The target is a DUF6894 domain-containing protein from Sphingomonadaceae.

Target sequence: MPRYFFHLHECGTITPDVEGQELLDDSAAQVEALRLARNIMAGEIEGGRLCLLCRIEVHDAQGTMVMAMPFKDAVVVTGL

Starting nanobody, numbered sequentially along the chain: EVQLLESGGGEVQPGGSLRLSCAASGFTFSDATLSWYRQAPGKQREWVSVIGSDGKTKYAESVKGRFTISRDNAKNTLYLQMSSLRAEDTAVYYCAKRERSPGVLRMYWGQGTLVTVKP

In silico complex, binder last:
Amino acid sequence: MPRYFFHLHECGTITPDVEGQELLDDSAAQVEALRLARNIMAGEIEGGRLCLLCRIEVHDAQGTMVMAMPFKDAVVVTGL
Amino acid sequence: EVQLLESGGGEVQPGGSLRLSCAASGFTFSDATLSWYRQAPGKQREWVSVIGSDGKTKYAESVKGRFTISRDNAKNTLYLQMSSLRAEDTAVYYCAKRERSPGVLRMYWGQGTLVTVKP
């Protein structure tokens, strides 16, 4: 299976994914990026913070960016 | 339970050196991806360096050439060797362990060790 790397971008700071994850295809990587973004945001909310400018960049094993998952696209915000 | 304990922080002059240690327990250290982060007063926590279980390393651009991450799997200890220190390196430094599973990215943090670079 292809290996995908999920790099976290936080307001100019990048936390690289050095291990990656084997997934079936690009569609599976998109689902994983969505799940990871929501999981990270849930942890931020527990600390009383949320940054919608963050994103996950998904790269393949060759280092080519396959997609990005902005945090703002992973949730629907209402009641503002 | 995952435990991470940083030590080695202190006051240092510009251009000086410090070595930070992180004693780890509660997980298989040799299988883990381990990182250093830092948080300056009034700023967001930022990534500094990472070392994988295979020993591959990466560094934030601001610290490349000055900081070296390493690990000792026999002692379950993560290190950060800091040299050519600058005022902007003043921060609380955190050891971190990354948990990876499908749909989960969880970080475990130590309590931090303060590094102060005096003018």

Nothing here is measured: every structure and every effect on binding is a computed prediction.

## Round 1: D54S and V104Y

We begin with D54S in the nanobody's CDR2 loop and V104Y in CDR3, a pair predicted to be strongly beneficial. Position 54 has no steady contact before or after. Valine 104 rests against the target's N39, while the tyrosine only grazes L36 and N39.

The gains appear nearby. Binder R100 trades its salt bridge with target D17 for one with E32 and settles against L36, and binder R106 gains a hydrogen bond to the N39 backbone. Perhaps the tyrosine reseats the loop, though we cannot separate the two changes. This design becomes our baseline.

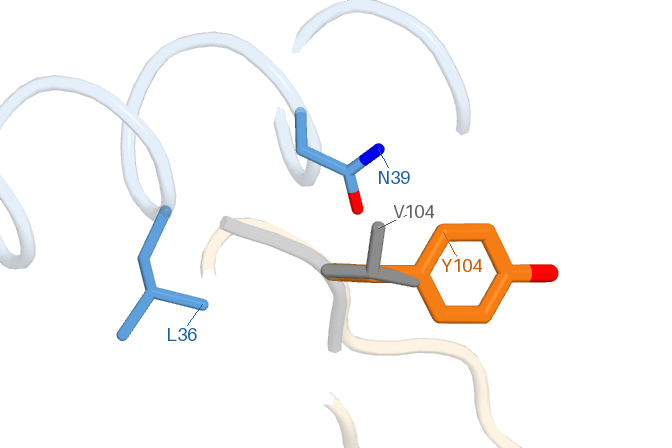
V104Y, with the old side chain in gray, the new one in orange, and target L36 and N39 in blue. The close-ups each come from a single predicted structure, whose polar contacts are dashed; the text counts only contacts that most of the models share.

## Round 2: R100Q and P102I

Staying in CDR3, we combine R100Q with P102I, and the result is predicted to be strongly deleterious. Look at what the arginine does on the target: it hydrogen-bonds to Q21, pairs with E32 and lies against L36. Glutamine, shorter and uncharged, only skims that surface. Position 102 makes light contact as either residue, and binder T33 loses its hydrogen bond to target E19. We keep the baseline.

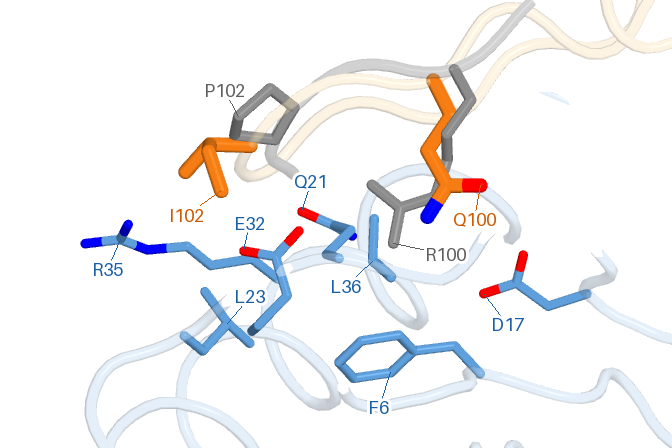
R100Q and P102I beside target residues including Q21, E32, R35 and L36.

## Round 3: R100Q and S101T

Now R100Q comes with S101T, and this pair too is predicted to be strongly deleterious. Threonine 101 merely brushes target E32 and L36, while glutamine again gives up the arginine's interactions. Binder R98 picks up hydrogen bonds to the target backbone, apparently without compensating. The shared R100Q is the natural suspect in both rounds, and the baseline stays.

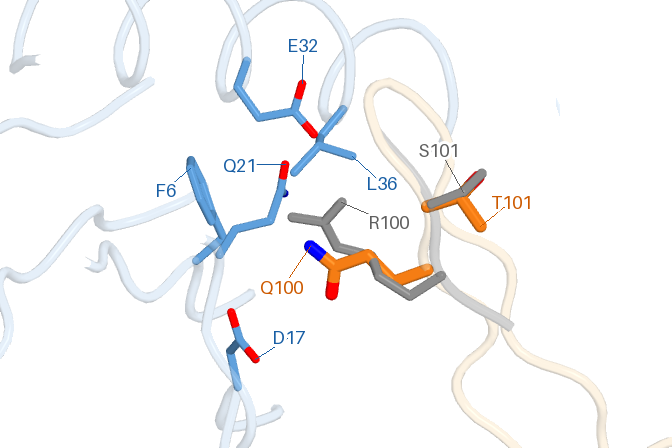
R100Q and S101T with target F6, D17, Q21, E32 and L36.

## Round 4: S53D and R106H

For S53D with R106H, we get a strongly deleterious prediction. There are two plausible causes. Aspartate 53 puts a negative charge near the target's negative E19, where serine sat in light contact. Meanwhile, histidine 106 loses the arginine's hydrogen bonds to target N39 and finds no steady partner. Neither change is kept.

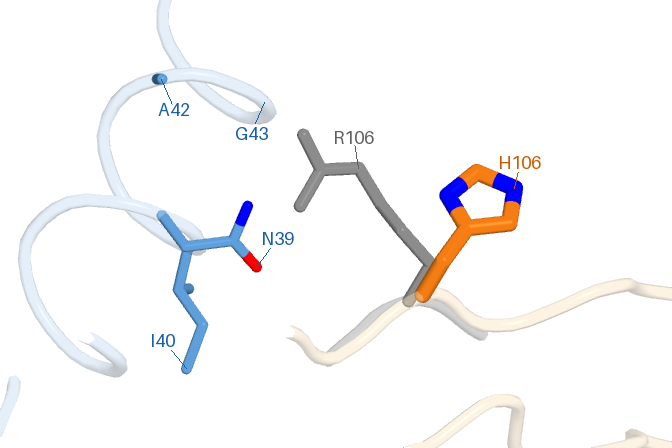
R106H near target N39, I40, A42 and G43.

## Round 5: G52R and S54H

In CDR2, G52R and S54H together are predicted to be deleterious. Position 54 still makes no steady contact. Arginine 52 presses against target V18 and E19, which glycine hardly reaches, but binder T33 loses its hydrogen bond to E19. So the added bulk may disturb an existing interaction, even with a charge that looks complementary. The baseline holds.

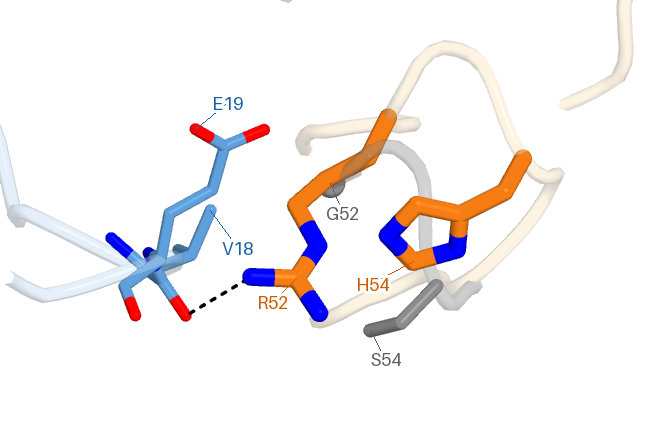
G52R and S54H with target V18 and E19.

## Round 6: G103N

Here is a single change, G103N, and it is predicted to be strongly deleterious. In the baseline, this glycine's backbone hydrogen-bonds to target E32. With asparagine, the complex cannot be modelled with confidence, so we have no new contacts to interpret. Glycine fits tight spaces and unusual backbone angles, and the loop may need either property. We retain it.

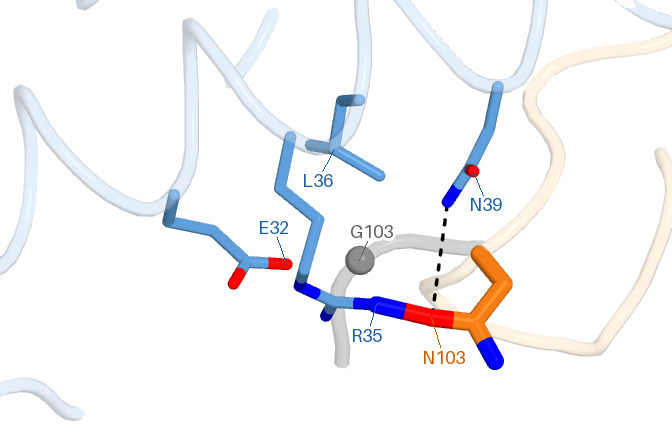
G103N beside target E32, R35, L36 and N39.

## Round 7: K58L

Back in CDR2, K58L on its own is predicted to be beneficial. The baseline's lysine lies against target V18, whereas leucine engages both P16 and V18. Those residues offer a small nonpolar patch, which a branched hydrocarbon probably covers better than a flexible chain ending in a charge. L58 joins the baseline.

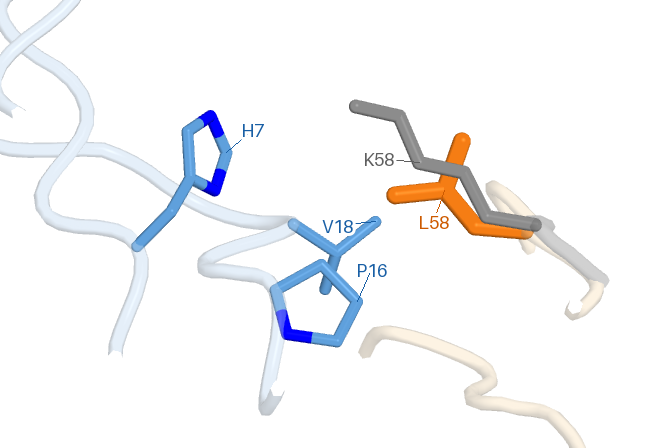
K58L with target H7, P16 and V18.

## Round 8: R106Y

Next comes R106Y, predicted to be strongly deleterious. Arginine hydrogen-bonds to target N39, including its backbone, while tyrosine holds no steady contact. Because this change comes alone, we can assign the cost to position 106. The likely lesson is that an aromatic hydroxyl cannot replace arginine's flexible reach and hydrogen-bond donors. R106 stays.

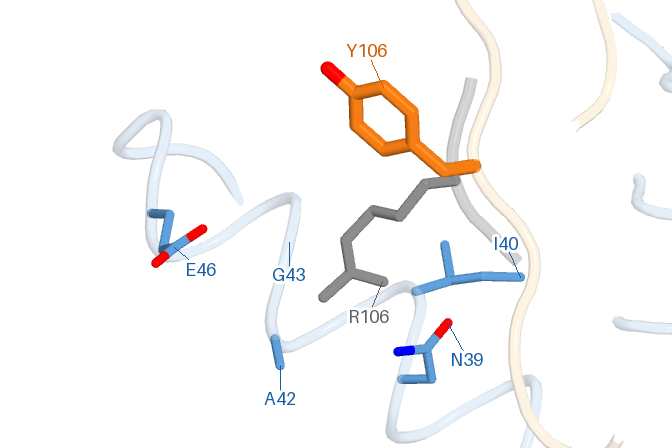
R106Y near target N39, I40, A42, G43 and E46.

## Round 9: L105F and M107I

Changing the residues on either side, with L105F and M107I, is predicted to be beneficial. Phenylalanine keeps leucine's backbone hydrogen bond to target N39 and its contact with I40, and also reaches T15. The larger ring thus spans a target helix and a strand.

Position 107 has no steady contact either way, making F105 the likelier contributor, though it is not tested alone. Elsewhere, binder R98 exchanges its salt bridge with target D17 for a hydrogen bond to the P16 backbone, and binder W47 loses contact with target I14. We carry both changes forward.

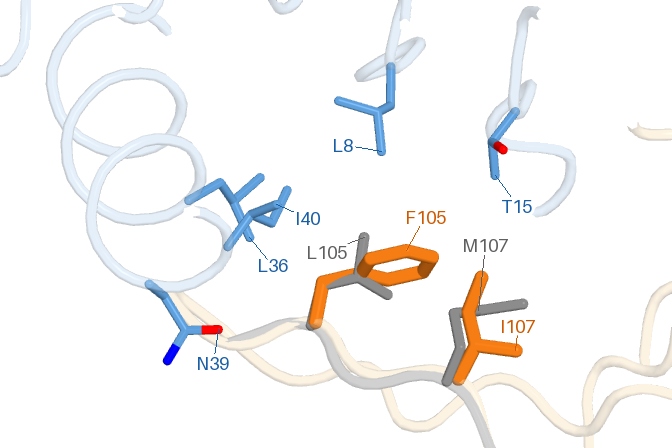
L105F and M107I with target L8, T15, L36, N39 and I40.

## Round 10: R100Q and R106E

Replacing two arginines at once, through R100Q and R106E, is predicted to be strongly deleterious. Position 100 loses its hold on target Q21, E32 and L36. Glutamate 106, whose charged side chain cannot donate hydrogen bonds, loses those to target N39. Binder Y104, which rests on N39 in the current baseline, slips as well. We discard the pair.

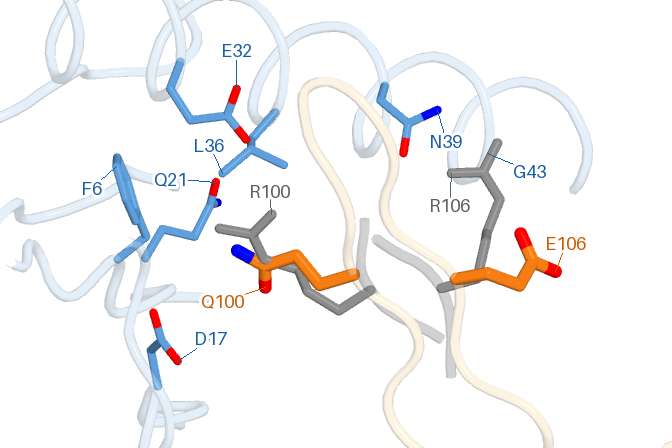
R100Q and R106E among target residues including Q21, E32, L36 and N39.

## Round 11: G52A and K56S

The prediction for G52A with K56S is deleterious. Alanine 52 only grazes target V18, so its methyl group adds little. Lysine 56 lies against that same valine, and the short serine loses the contact. Remember that much of lysine is hydrocarbon: losing that stem could explain the result, although position 52 may also prefer glycine. The baseline is unchanged.

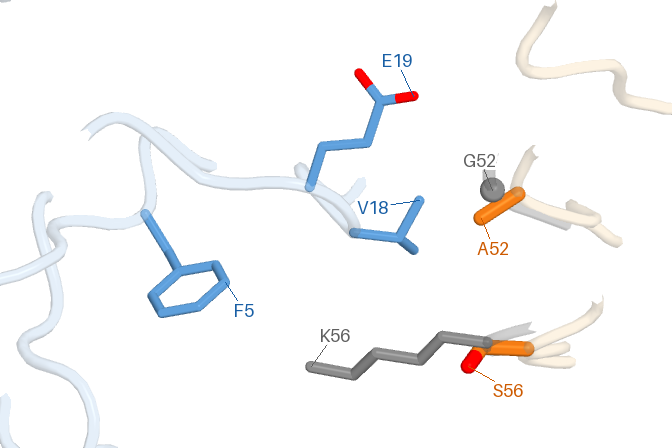
G52A and K56S beside target F5, V18 and E19.

## Round 12: V50G

Removing a side chain with V50G is predicted to be strongly deleterious. Valine sits against target V18, which glycine scarcely touches. The effect spreads: binder Y37 and W47 lose their hydrogen bonds to target T15 and T13, and binder K56 comes off V18. New contacts from binder T33 and R100 do not appear to compensate. V50 probably helps seat this whole face of the nanobody, and we keep it.

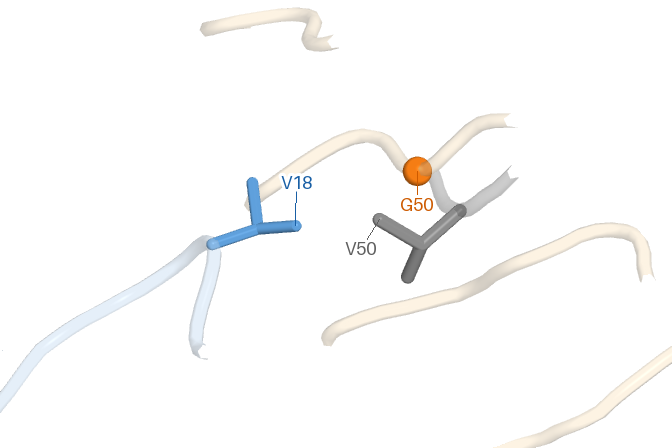
V50G opposite target V18.

## Round 13: G52P and Y104T

When G52P is paired with Y104T, the predicted effect is strongly deleterious. Proline gains contact with target V18, but binder K56 loses its own, and the backbone of binder S53 no longer bonds to target E19. In CDR3, threonine only brushes target N39, where tyrosine rested, and binder R106 loses its bond to the N39 backbone. Either change may be unsettling its neighbours, and neither goes forward.

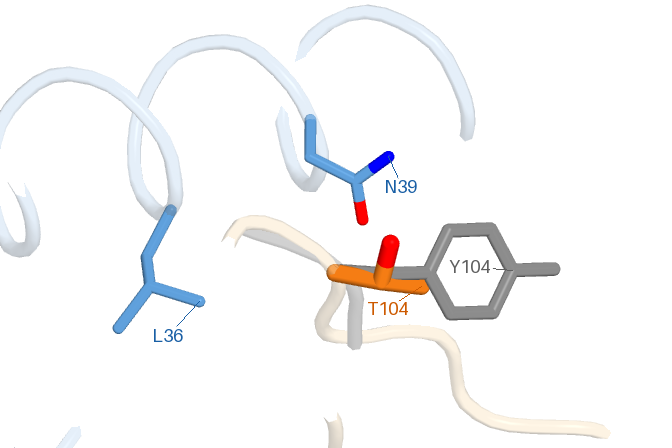
Y104T with target L36 and N39.

## Round 14: L58F

A larger hydrophobic residue, L58F, is predicted to be deleterious. Phenylalanine maintains contact with target V18 but loses P16. Compare round 7: lysine and phenylalanine both miss the proline, and both fare worse than leucine. That suggests shape matters here as well as hydrophobicity. Leucine remains in the baseline.

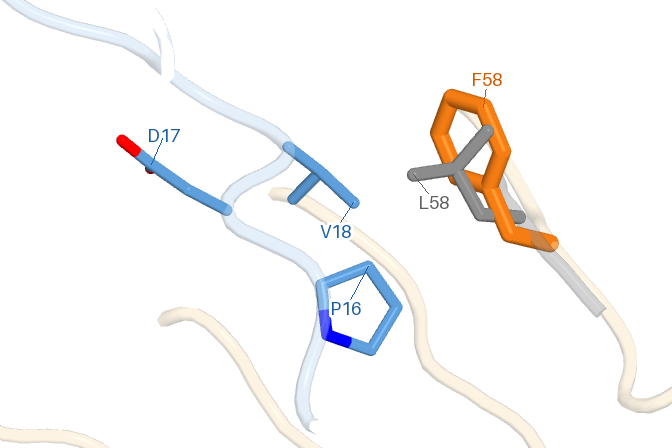
L58F beside target P16, D17 and V18.

## Round 15: R100Q and F105L

Combining R100Q with the reversion F105L is predicted to be strongly deleterious. Leucine retains the contacts with target N39 and I40 but no longer reaches T15. Glutamine once more forfeits the salt bridge to target E32 and the hydrogen bond to Q21. Both changes plausibly contribute, so the blame stays unassigned, and the baseline stands.

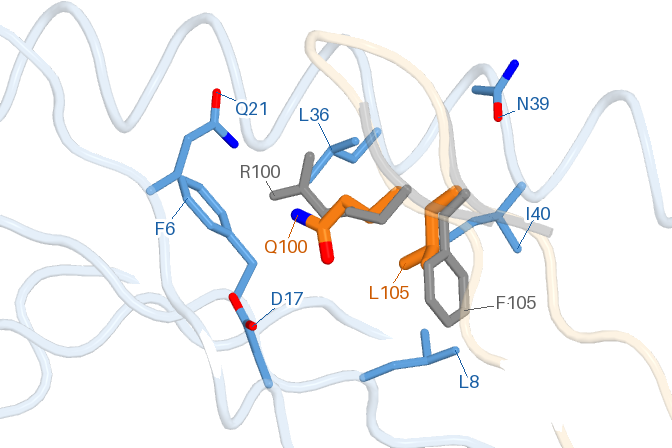
F105L and R100Q with target residues including Q21, L36, N39 and I40.

## Round 16: P102H and R106T

P102H together with R106T gives a strongly deleterious prediction. In the baseline, the proline lightly touches target Q21 and E32, and the arginine bonds to N39. The variant has no reliable modelled placement, so its contacts cannot explain the outcome. Losing R106 would fit round 8, but we cannot exclude a role for the proline. We keep both original residues.

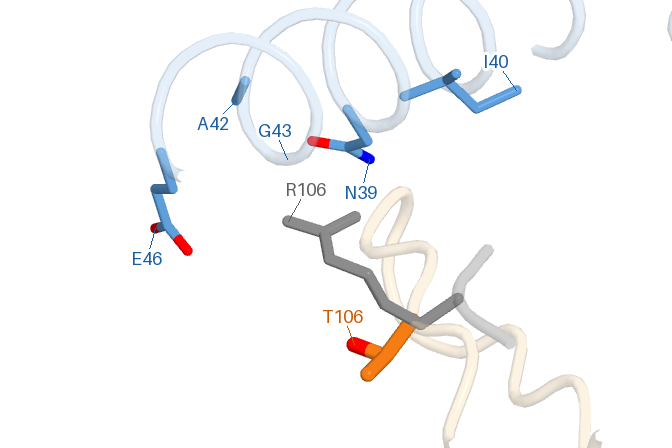
R106T near target N39, I40, A42, G43 and E46.

## Round 17: Y104M and R106F

Now take Y104M with R106F, which is predicted to be strongly deleterious. Methionine makes only glancing contact with target L36 and N39, and phenylalanine's ring cannot supply arginine's hydrogen bonds to N39. The rest of the loop shifts its contacts too: binder R100 gains a salt bridge to target D17 but loses its bond to Q21, and binder R98 lets go of the target's P16 backbone. The baseline remains.

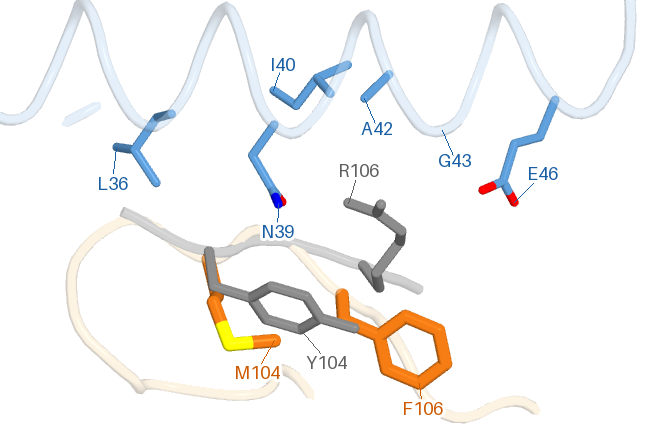
R106F and Y104M beside target residues including L36, N39, I40 and G43.

## The resulting design

Our best design is the baseline from round 9. It carries D54S, K58L, V104Y, L105F and M107I, is predicted to be far better than the start, and has a confidently modelled interface.

Final sequence: EVQLLESGGGEVQPGGSLRLSCAASGFTFSDATLSWYRQAPGKQREWVSVIGSSGKTLYAESVKGRFTISRDNAKNTLYLQMSSLRAEDTAVYYCAKRERSPGYFRIYWGQGTLVTVKP

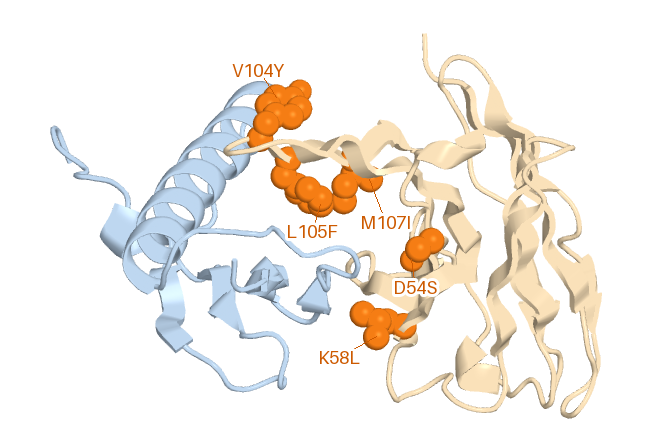
The whole final complex, with the target in pale blue, the binder in pale orange and the side chains that differ from the start as orange spheres.

So what does this target want? Along its helix from E32 to I40, the predictions favor long hydrogen-bond donors in CDR3: R100 for target E32, L36 and nearby Q21, and R106 for N39. Every variant lacking either arginine fares much worse, although only R106 is changed alone. Between them, the favored residues are glycine at 103 and, on the evidence of paired changes, aromatics at 104 and 105.

Around the target's P16 and V18, the predictions favor fitted aliphatic contacts from binder V50, L58 and probably the stem of K56. Hydrogen bonds flank this patch, from binder Y37 and the W47 backbone to target T15 and T13, and from binder T33 and the S53 backbone to target E19.

In the binder, the predictions argue against removing either arginine, stripping the side chain from 50, or putting phenylalanine at 58 or asparagine at 103. More tentatively, they favor leaving glycine at 52 and keeping negative charge away from position 53, beside the target's E19.